# Side-chain swaps in a nanobody against a Eubacteriales N-acetyltransferase

The target was an N-acetyltransferase from Eubacteriales, possibly a single domain of it: MEWNVEENRLYSQEENGELIAEATFERKENGDININHVYVNPKMRGQSLADKTMKAMVDYLREEGCKATATCTYADSWFDKNKELCKDILSKYKEM

The starting binder was a 125-residue nanobody (VHH): DVQLVESGGGLVQPGGSLRLSCAASGRTFSYSRMGWFRQAPGKEREFVVAIGVFGKIYDAVSLEGRFTISRDNAKNTVYLQINSLRPEDTAVYYCASYKRVGITYEDIVKGDGYWGQGTLVTVSS

The two are predicted to dock like this:
């Protein structure tokens, strides 16, 4: 899958432009990124696309040297389940 | 959509220095990852140096730190400082923008980047 990043979203599309999956986020003043939503195309359920979306977000965070918080419940839970692997990109100050 | 225009190329002596500029138009510059690539006559376009949205720098190890990238988001401009110029640095230098995550710089060369027209740097032999 190809993942692209824009101002406030990381996403993957089909060749015809149909959205496959995306994470949306806000860029905080301290340089951290807050993930606020994860979308998966309903037509493509059963392909672990939400998990793939989070893995792509982690790749992006590492490429940029950013840390993350999550107000999205899926993303927050995903980080809790994967916290040992994501220590380098998890922000200490989730509550901010 | 980003439009990139390089400038600052020219003829320089070995051991000299040159500063290239890349002016970007479009609202996506401050959220764009930017890089410099070069293409010598008869060779493939190759990676020189890149800078992330938050200023993280990636350079080609073989260039021994002679190439320094910086960005000025207020001016929508990225710069390439080239020091200790050698005849083998003669090439067309290209500014690039890319948004695909998890790709190699070879992938950007093959078609995943947005490119300027290039600026020629000639180092006299």
């Amino acid at each position: 899958m190809e993942w692209n990043v824009e101002e406030n979203r990381l996403y993957s599309q089909e060749e015809n432009g149909e959205l496959i999956a995306e994470a949306t986020f806000e860029r905080k003043e301290n340089g951290d990124i807050n993930i606020n939503h994860v979308y998966v195309n309903p037509k493509m359920r059963g392909q672990s696309l939400a998990d793939k979306t989070m893995k792509a977000m982690v790749d992006y965070l590492r490429e940029e040297g950013c840390k993350a918080t999550a107000t999205c419940t899926y993303a927050d839970s995903w980080f809790d389940k994967n916290k040992e692997l994501c220590k380098d990109i998890l922000s200490k100050y989730k509550e901010m | 959509d980003v439009q990139l225009v390089e400038s600052g190329g020219g003829l320089v002596q070995p051991g000299g220095s040159l500063r290239l500029s890349c002016a970007a138009s479009g609202r996506t510059f401050s959220y764009s990852r930017m890089g410099w690539f070069r293409q010598a006559p008869g060779k493939e376009r190759e990676f020189v140096v890149a800078i992330g949205v938050f200023g993280k720098i990636y350079d080609a190890v073989s260039l021994e730190g002679r190439f320094t990238i910086s960005r000025d988001n207020a001016k929508n401009t990225v710069y390439l400082q080239i020091n200790s110029l050698r005849p083998e640095d003669t090439a067309v230098y290209y500014c690039a923008s890319y948004k695909r995550v998890g790709i190699t710089y070879e992938d950007i060369v093959k078609g995943d980047g947005y490119w300027g027209q290039g600026t020629l740097v000639t180092v006299s032999s």

Residues are numbered sequentially along each chain, without an antibody numbering scheme. Every structure and change in binding described here was computed, not measured.

The site combined a target strand, W3 to E6, with a helix carrying D59, Y60, R62, E63 and E64, and was rich in acidic side chains. The nanobody's CDR3 paired with the strand through the backbones of K99 and V101. In CDR1, R33 formed salt bridges with the target's E63 and E64, while CDR2 lay against the end of the helix. Each mutant was made from, and compared with, the best design so far, called the parent sequence.

## G102P

It seemed that G102P left predicted affinity far lower. In CDR3, the backbone of G102 had hydrogen-bonded to the target's E63, but the mutant could not be placed on the target with confidence. Proline lacks an amide hydrogen and restricts the backbone, either of which could have disturbed this contact. The parent sequence was kept.

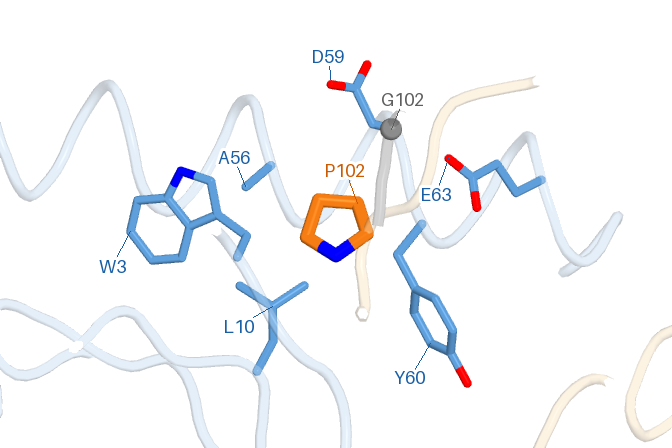
G102P laid onto the parent's pose near target D59, Y60 and E63, with the old side chain gray, the new one orange and target residues blue. Only one of the repeated predictions is pictured each time, with dashes for its possible hydrogen bonds; some don't hold up in repeat predictions, and the text doesn't count them.

## G102E

Checked in silico, G102E looked like a large downgrade and was dropped. Again no reliable binding arrangement emerged. Glutamate would have brought a negative charge near the target's E63, although simply adding a side chain may have been enough to disrupt the fit.

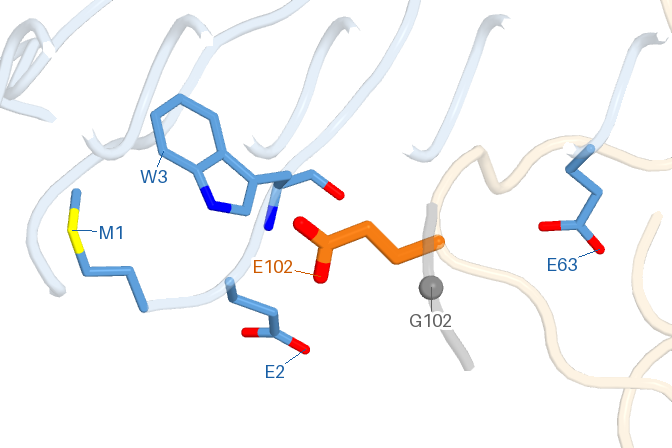
G102E with target E2, W3 and E63.

## Y58F

The modelled interaction between the target and the Y58F mutant was essentially unaffected. Y58, in CDR2, had hydrogen-bonded to the backbone of the target's E63. Phenylalanine, lacking the hydroxyl, rested against E63 instead, suggesting that the hydrogen bond was dispensable while a ring remained. The parent sequence stayed.

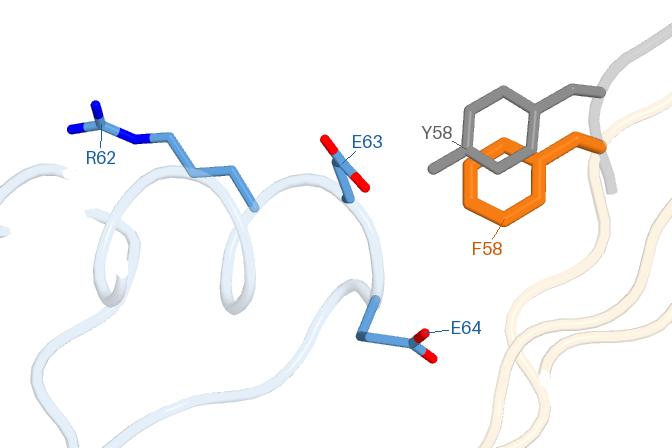
Y58F with target R62, E63 and E64.

## R33Y, V53K and K56N

Together, R33Y, V53K and K56N appeared to leave predicted affinity far lower, and none was kept. In the parent, R33 had paired with the target's E63 and E64, V53 had touched E64, and K56 had hydrogen-bonded to the backbone of R62. The mutant had no dependable pose. Removing R33's charge was a plausible cause, but no swap was isolated.

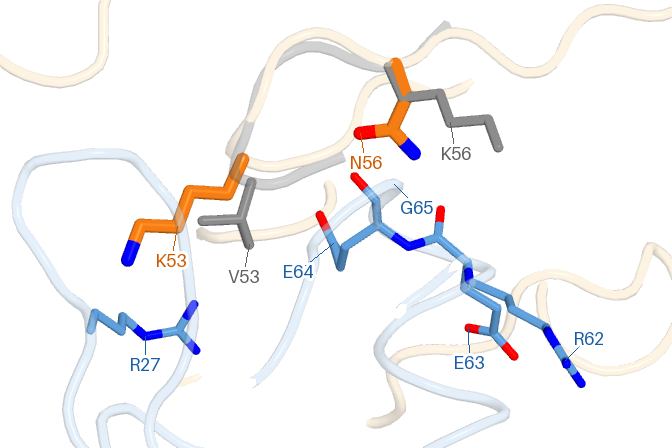
V53K and K56N laid onto the parent's pose near target R27, R62, E63 and E64.

## Y105F

In silico, Y105F looked like an upgrade, and it became the parent sequence. Neither tyrosine nor phenylalanine at this CDR3 position touched the target consistently, so the contacts did not explain the gain.

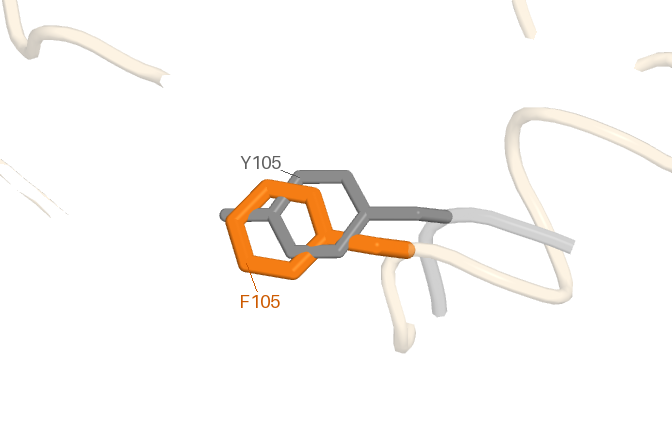
Y105F, with no target residue close enough to be drawn.

## Y31W

Predicted binding of the Y31W mutant was about unchanged. In CDR1, Y31 had lain against the target's E7 and R27 and hydrogen-bonded to E7. The larger tryptophan also reached N8 and F25 but gave up that bond, and the binder's K56 lost its bond to the target's R62. Gains and losses may have cancelled, and tyrosine was retained.

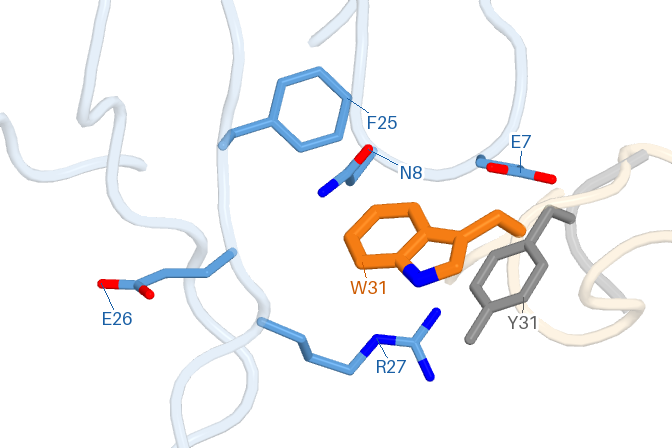
Y31W with target E7, N8, F25 and R27.

## K56R

K56R seemed to leave predicted affinity where it was. Arginine still leaned on the target's E64, but hydrogen-bonded to the backbone of E63 in place of R62. The pose shifted, with the binder's F54 gaining contacts on the target's F25, R27 and I33 while the binder's V53 let go of E64. The swap was not adopted here.

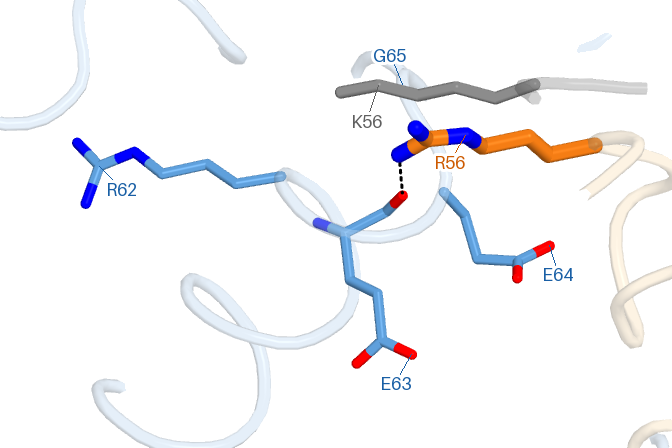
K56R with target R62, E63, E64 and G65.

## F54R

The computed comparison marked F54R as a downgrade, and it was discarded. F54, in CDR2, had sat against the target's G31 and C66. Arginine kept those contacts, added hydrogen bonds to the backbones of N30 and G65, and formed a salt bridge with D32. More contacts need not mean better binding: exposed polar bonds compete with water, and may not have made up for the lost ring.

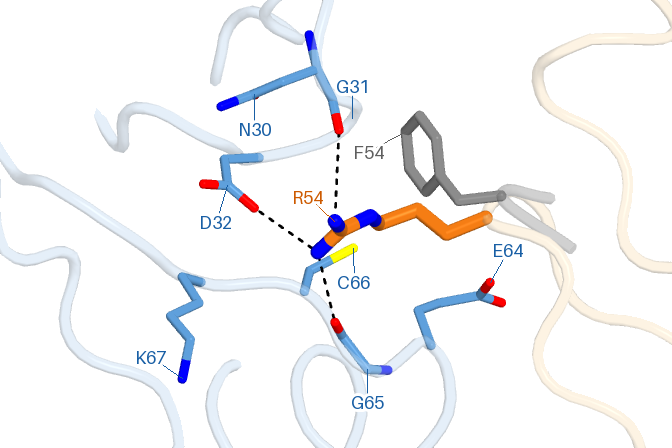
F54R with target N30, G31, D32, G65 and C66.

## G102R

The predicted interaction with the G102R mutant suffered badly, so glycine stayed. No trustworthy pose was found, even though a positive charge might have complemented the target's E63. With proline, glutamate and arginine all faring alike, the position probably needed glycine's small size or backbone freedom.

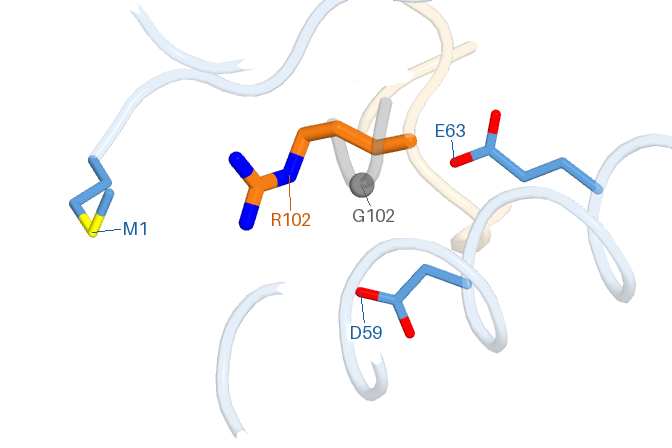
G102R laid onto the parent's pose near target M1, D59 and E63.

## V53R

It appeared that V53R left predicted affinity higher, and this mutant became the parent sequence. Valine, in CDR2, had touched the target's E64 and bonded to it through the backbone. Arginine preserved that bond and reached further, hydrogen-bonding to the target's Y60 and the backbone of E7. A long, positive hydrogen-bond donor plausibly suited this acidic gap between loop and helix. The neighbouring F54 also gained contact with the target's I33 and E64.

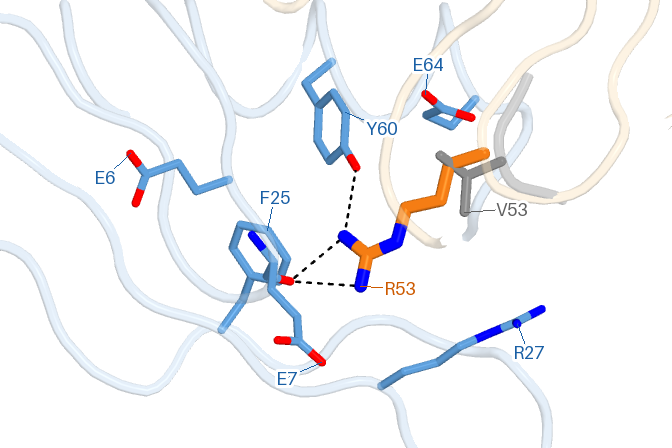
V53R with target E7, Y60 and E64.

## Y31R, F54L and R100P

Checked in silico, Y31R, F54L and R100P together looked like a large downgrade and were dropped. Y31 had touched the target's E6 and E7, F54 had covered R27, I33, E64 and C66, and R100 had formed a salt bridge with E2. The mutant's placement was uncertain. Proline between the strand-pairing K99 and V101 could have distorted CDR3, but the swaps were not separated.

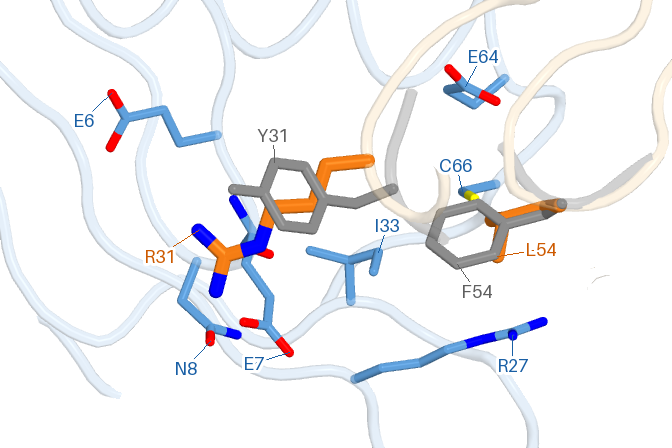
Y31R and F54L laid onto the parent's pose near target E7, R27, I33 and C66.

## R33K, F54I and G102F

The modelled interaction with the mutant carrying R33K, F54I and G102F suffered greatly, and the parent sequence stood. No convincing pose remained. Lysine conserved the charge facing the target's E63 and E64, while isoleucine removed the ring beside C66. Earlier results made the loss of G102 a likely contributor, without clearing the other swaps.

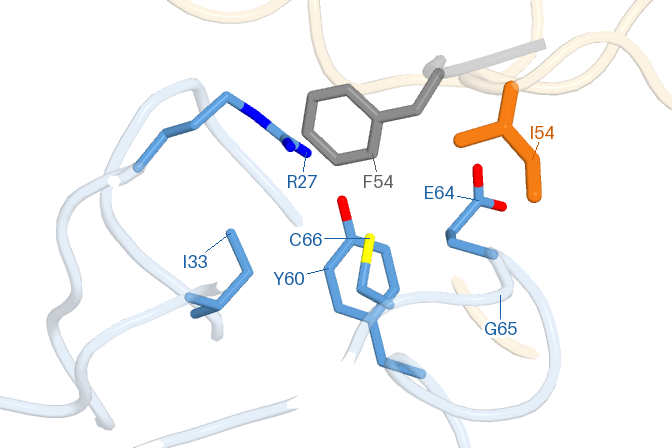
F54I with target R27, I33, E64 and C66.

## K99N

K99N seemed to leave predicted affinity about level and was not adopted. Asparagine kept the backbone pairing with the target's V5 and lost only a contact with N4. In this parent, K99 lacked the salt bridge to the target's E6 seen at the start, so its charge may have been contributing little.

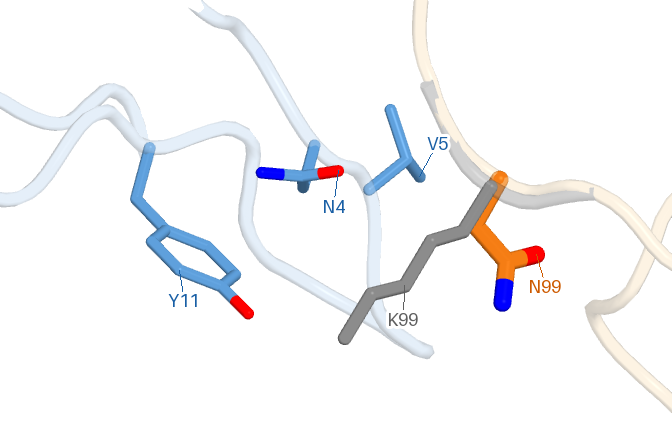
K99N with target N4, V5 and Y11.

## R53I, F54L and Y58D

By computation, the combination of R53I, F54L and Y58D was a large downgrade, and it was set aside. Isoleucine touched the target's V5 and E6 but lost arginine's hydrogen bonds to E7, Y60 and E64. Leucine covered the same target residues as F54 had. Aspartate lost the bond from Y58 to the target's E63 and added negative charge near an acidic surface. The contacts pointed towards positions 53 and 58, without proving either responsible.

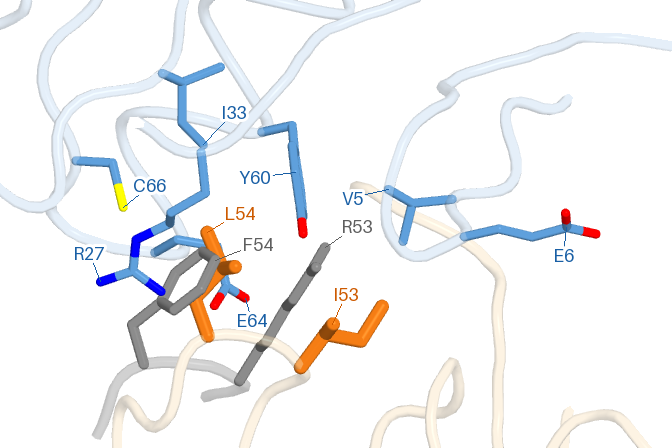
R53I and F54L with target V5, E6, R27, I33 and E64.

## F54Y, K56R and I103V

The predicted interaction with the mutant carrying F54Y, K56R and I103V benefited, making it the parent sequence. Each new residue kept its predecessor's partners: Y54 lay on the target's R27, I33, E64 and C66, R56 bonded to the backbone of R62 and touched E64, and V103, in CDR3, only grazed E63.

Elsewhere, the binder's R53 gained a hydrogen bond to the target's N8, and K99 regained its salt bridge with E6. These adjustments may have helped, but no single swap could be credited. K56R alone had been neutral in an earlier parent.

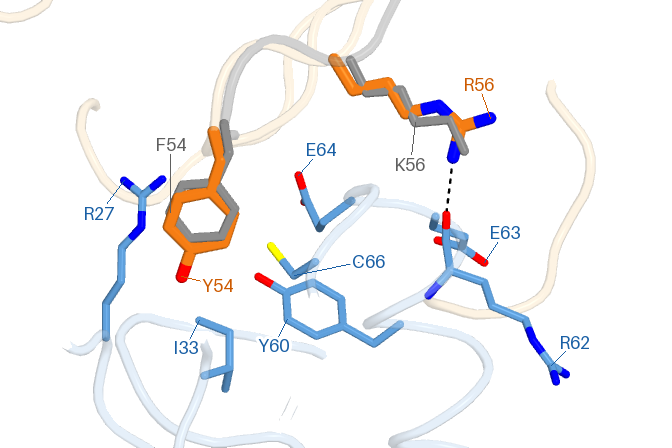
F54Y and K56R with target R27, I33, R62, E64 and C66.

## K99N in the Y54, R56, V103 background

Here K99N appeared to leave predicted affinity lower, so lysine stayed. Backbone pairing with the target's V5 survived, but the contact with N4 and the salt bridge to E6 disappeared, as did the bond from the binder's R53 to N8. The contrast with the earlier K99N mutant suggested that lysine mattered when it was positioned to reach E6.

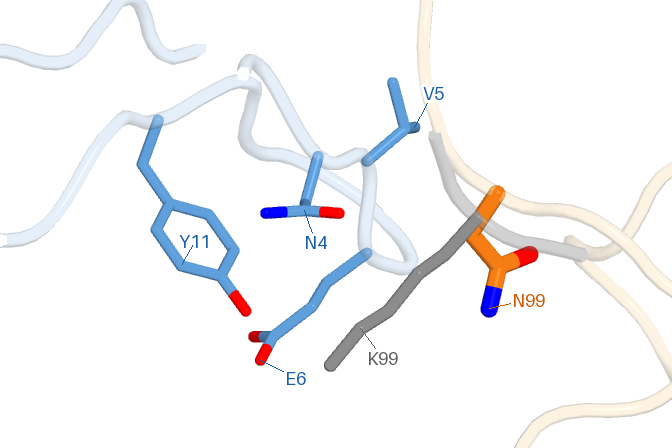
K99N with target N4, V5, E6 and Y11.

## Y58K, K99N and I108R

In silico, Y58K, K99N and I108R together looked like a downgrade and were not kept. K58 lost tyrosine's bond to the target's E63, N99 again gave up the E6 salt bridge, and position 108 in CDR3 made no lasting contact before or after. The binder's R33 also lost its salt bridge to E64. K99N alone had already lowered predicted binding, leaving the other swaps' effects unclear.

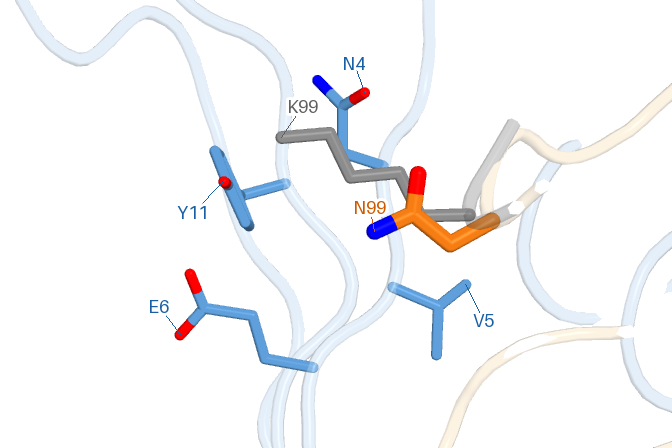
K99N with target N4, V5, E6 and Y11.

## The resulting design

The best design carried V53R, F54Y, K56R, I103V and Y105F. It had a confidently modelled interface and was predicted to bind far better than the start.

Its sequence was: DVQLVESGGGLVQPGGSLRLSCAASGRTFSYSRMGWFRQAPGKEREFVVAIGRYGRIYDAVSLEGRFTISRDNAKNTVYLQINSLRPEDTAVYYCASYKRVGVTFEDIVKGDGYWGQGTLVTVSS

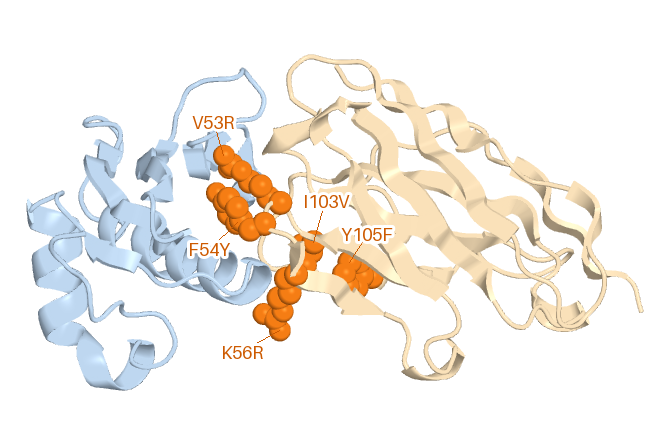
The final complex, with the target pale blue, the binder pale orange and side chains that differ from the start as orange spheres.

## What this target wants from a binder

The predictions favored a CDR3 that paired with the target's strand through K99 and V101, with glycine at 102 beside the helix. Positive side chains served the acidic surface: R33 met the target's E63 and E64, K99 met E6, and R100 met E2, although swaps at 33 and 100 were never tested alone.

In CDR2, they favored arginine at 53, reaching the target's E7 and N8, and an aromatic ring at 54 over the target's R27, I33 and C66. Position 56 accepted lysine or arginine, and 58 tyrosine or phenylalanine. In CDR1, position 31 accepted tyrosine or tryptophan. Phenylalanine was preferred at 105 for reasons the contacts did not reveal.

The predictions argued against replacing G102, trading the ring at 54 for arginine, or removing K99 when it reached the target's E6. Even on this acidic target, added positive charge helped the modelled binding only where it fitted the local structure.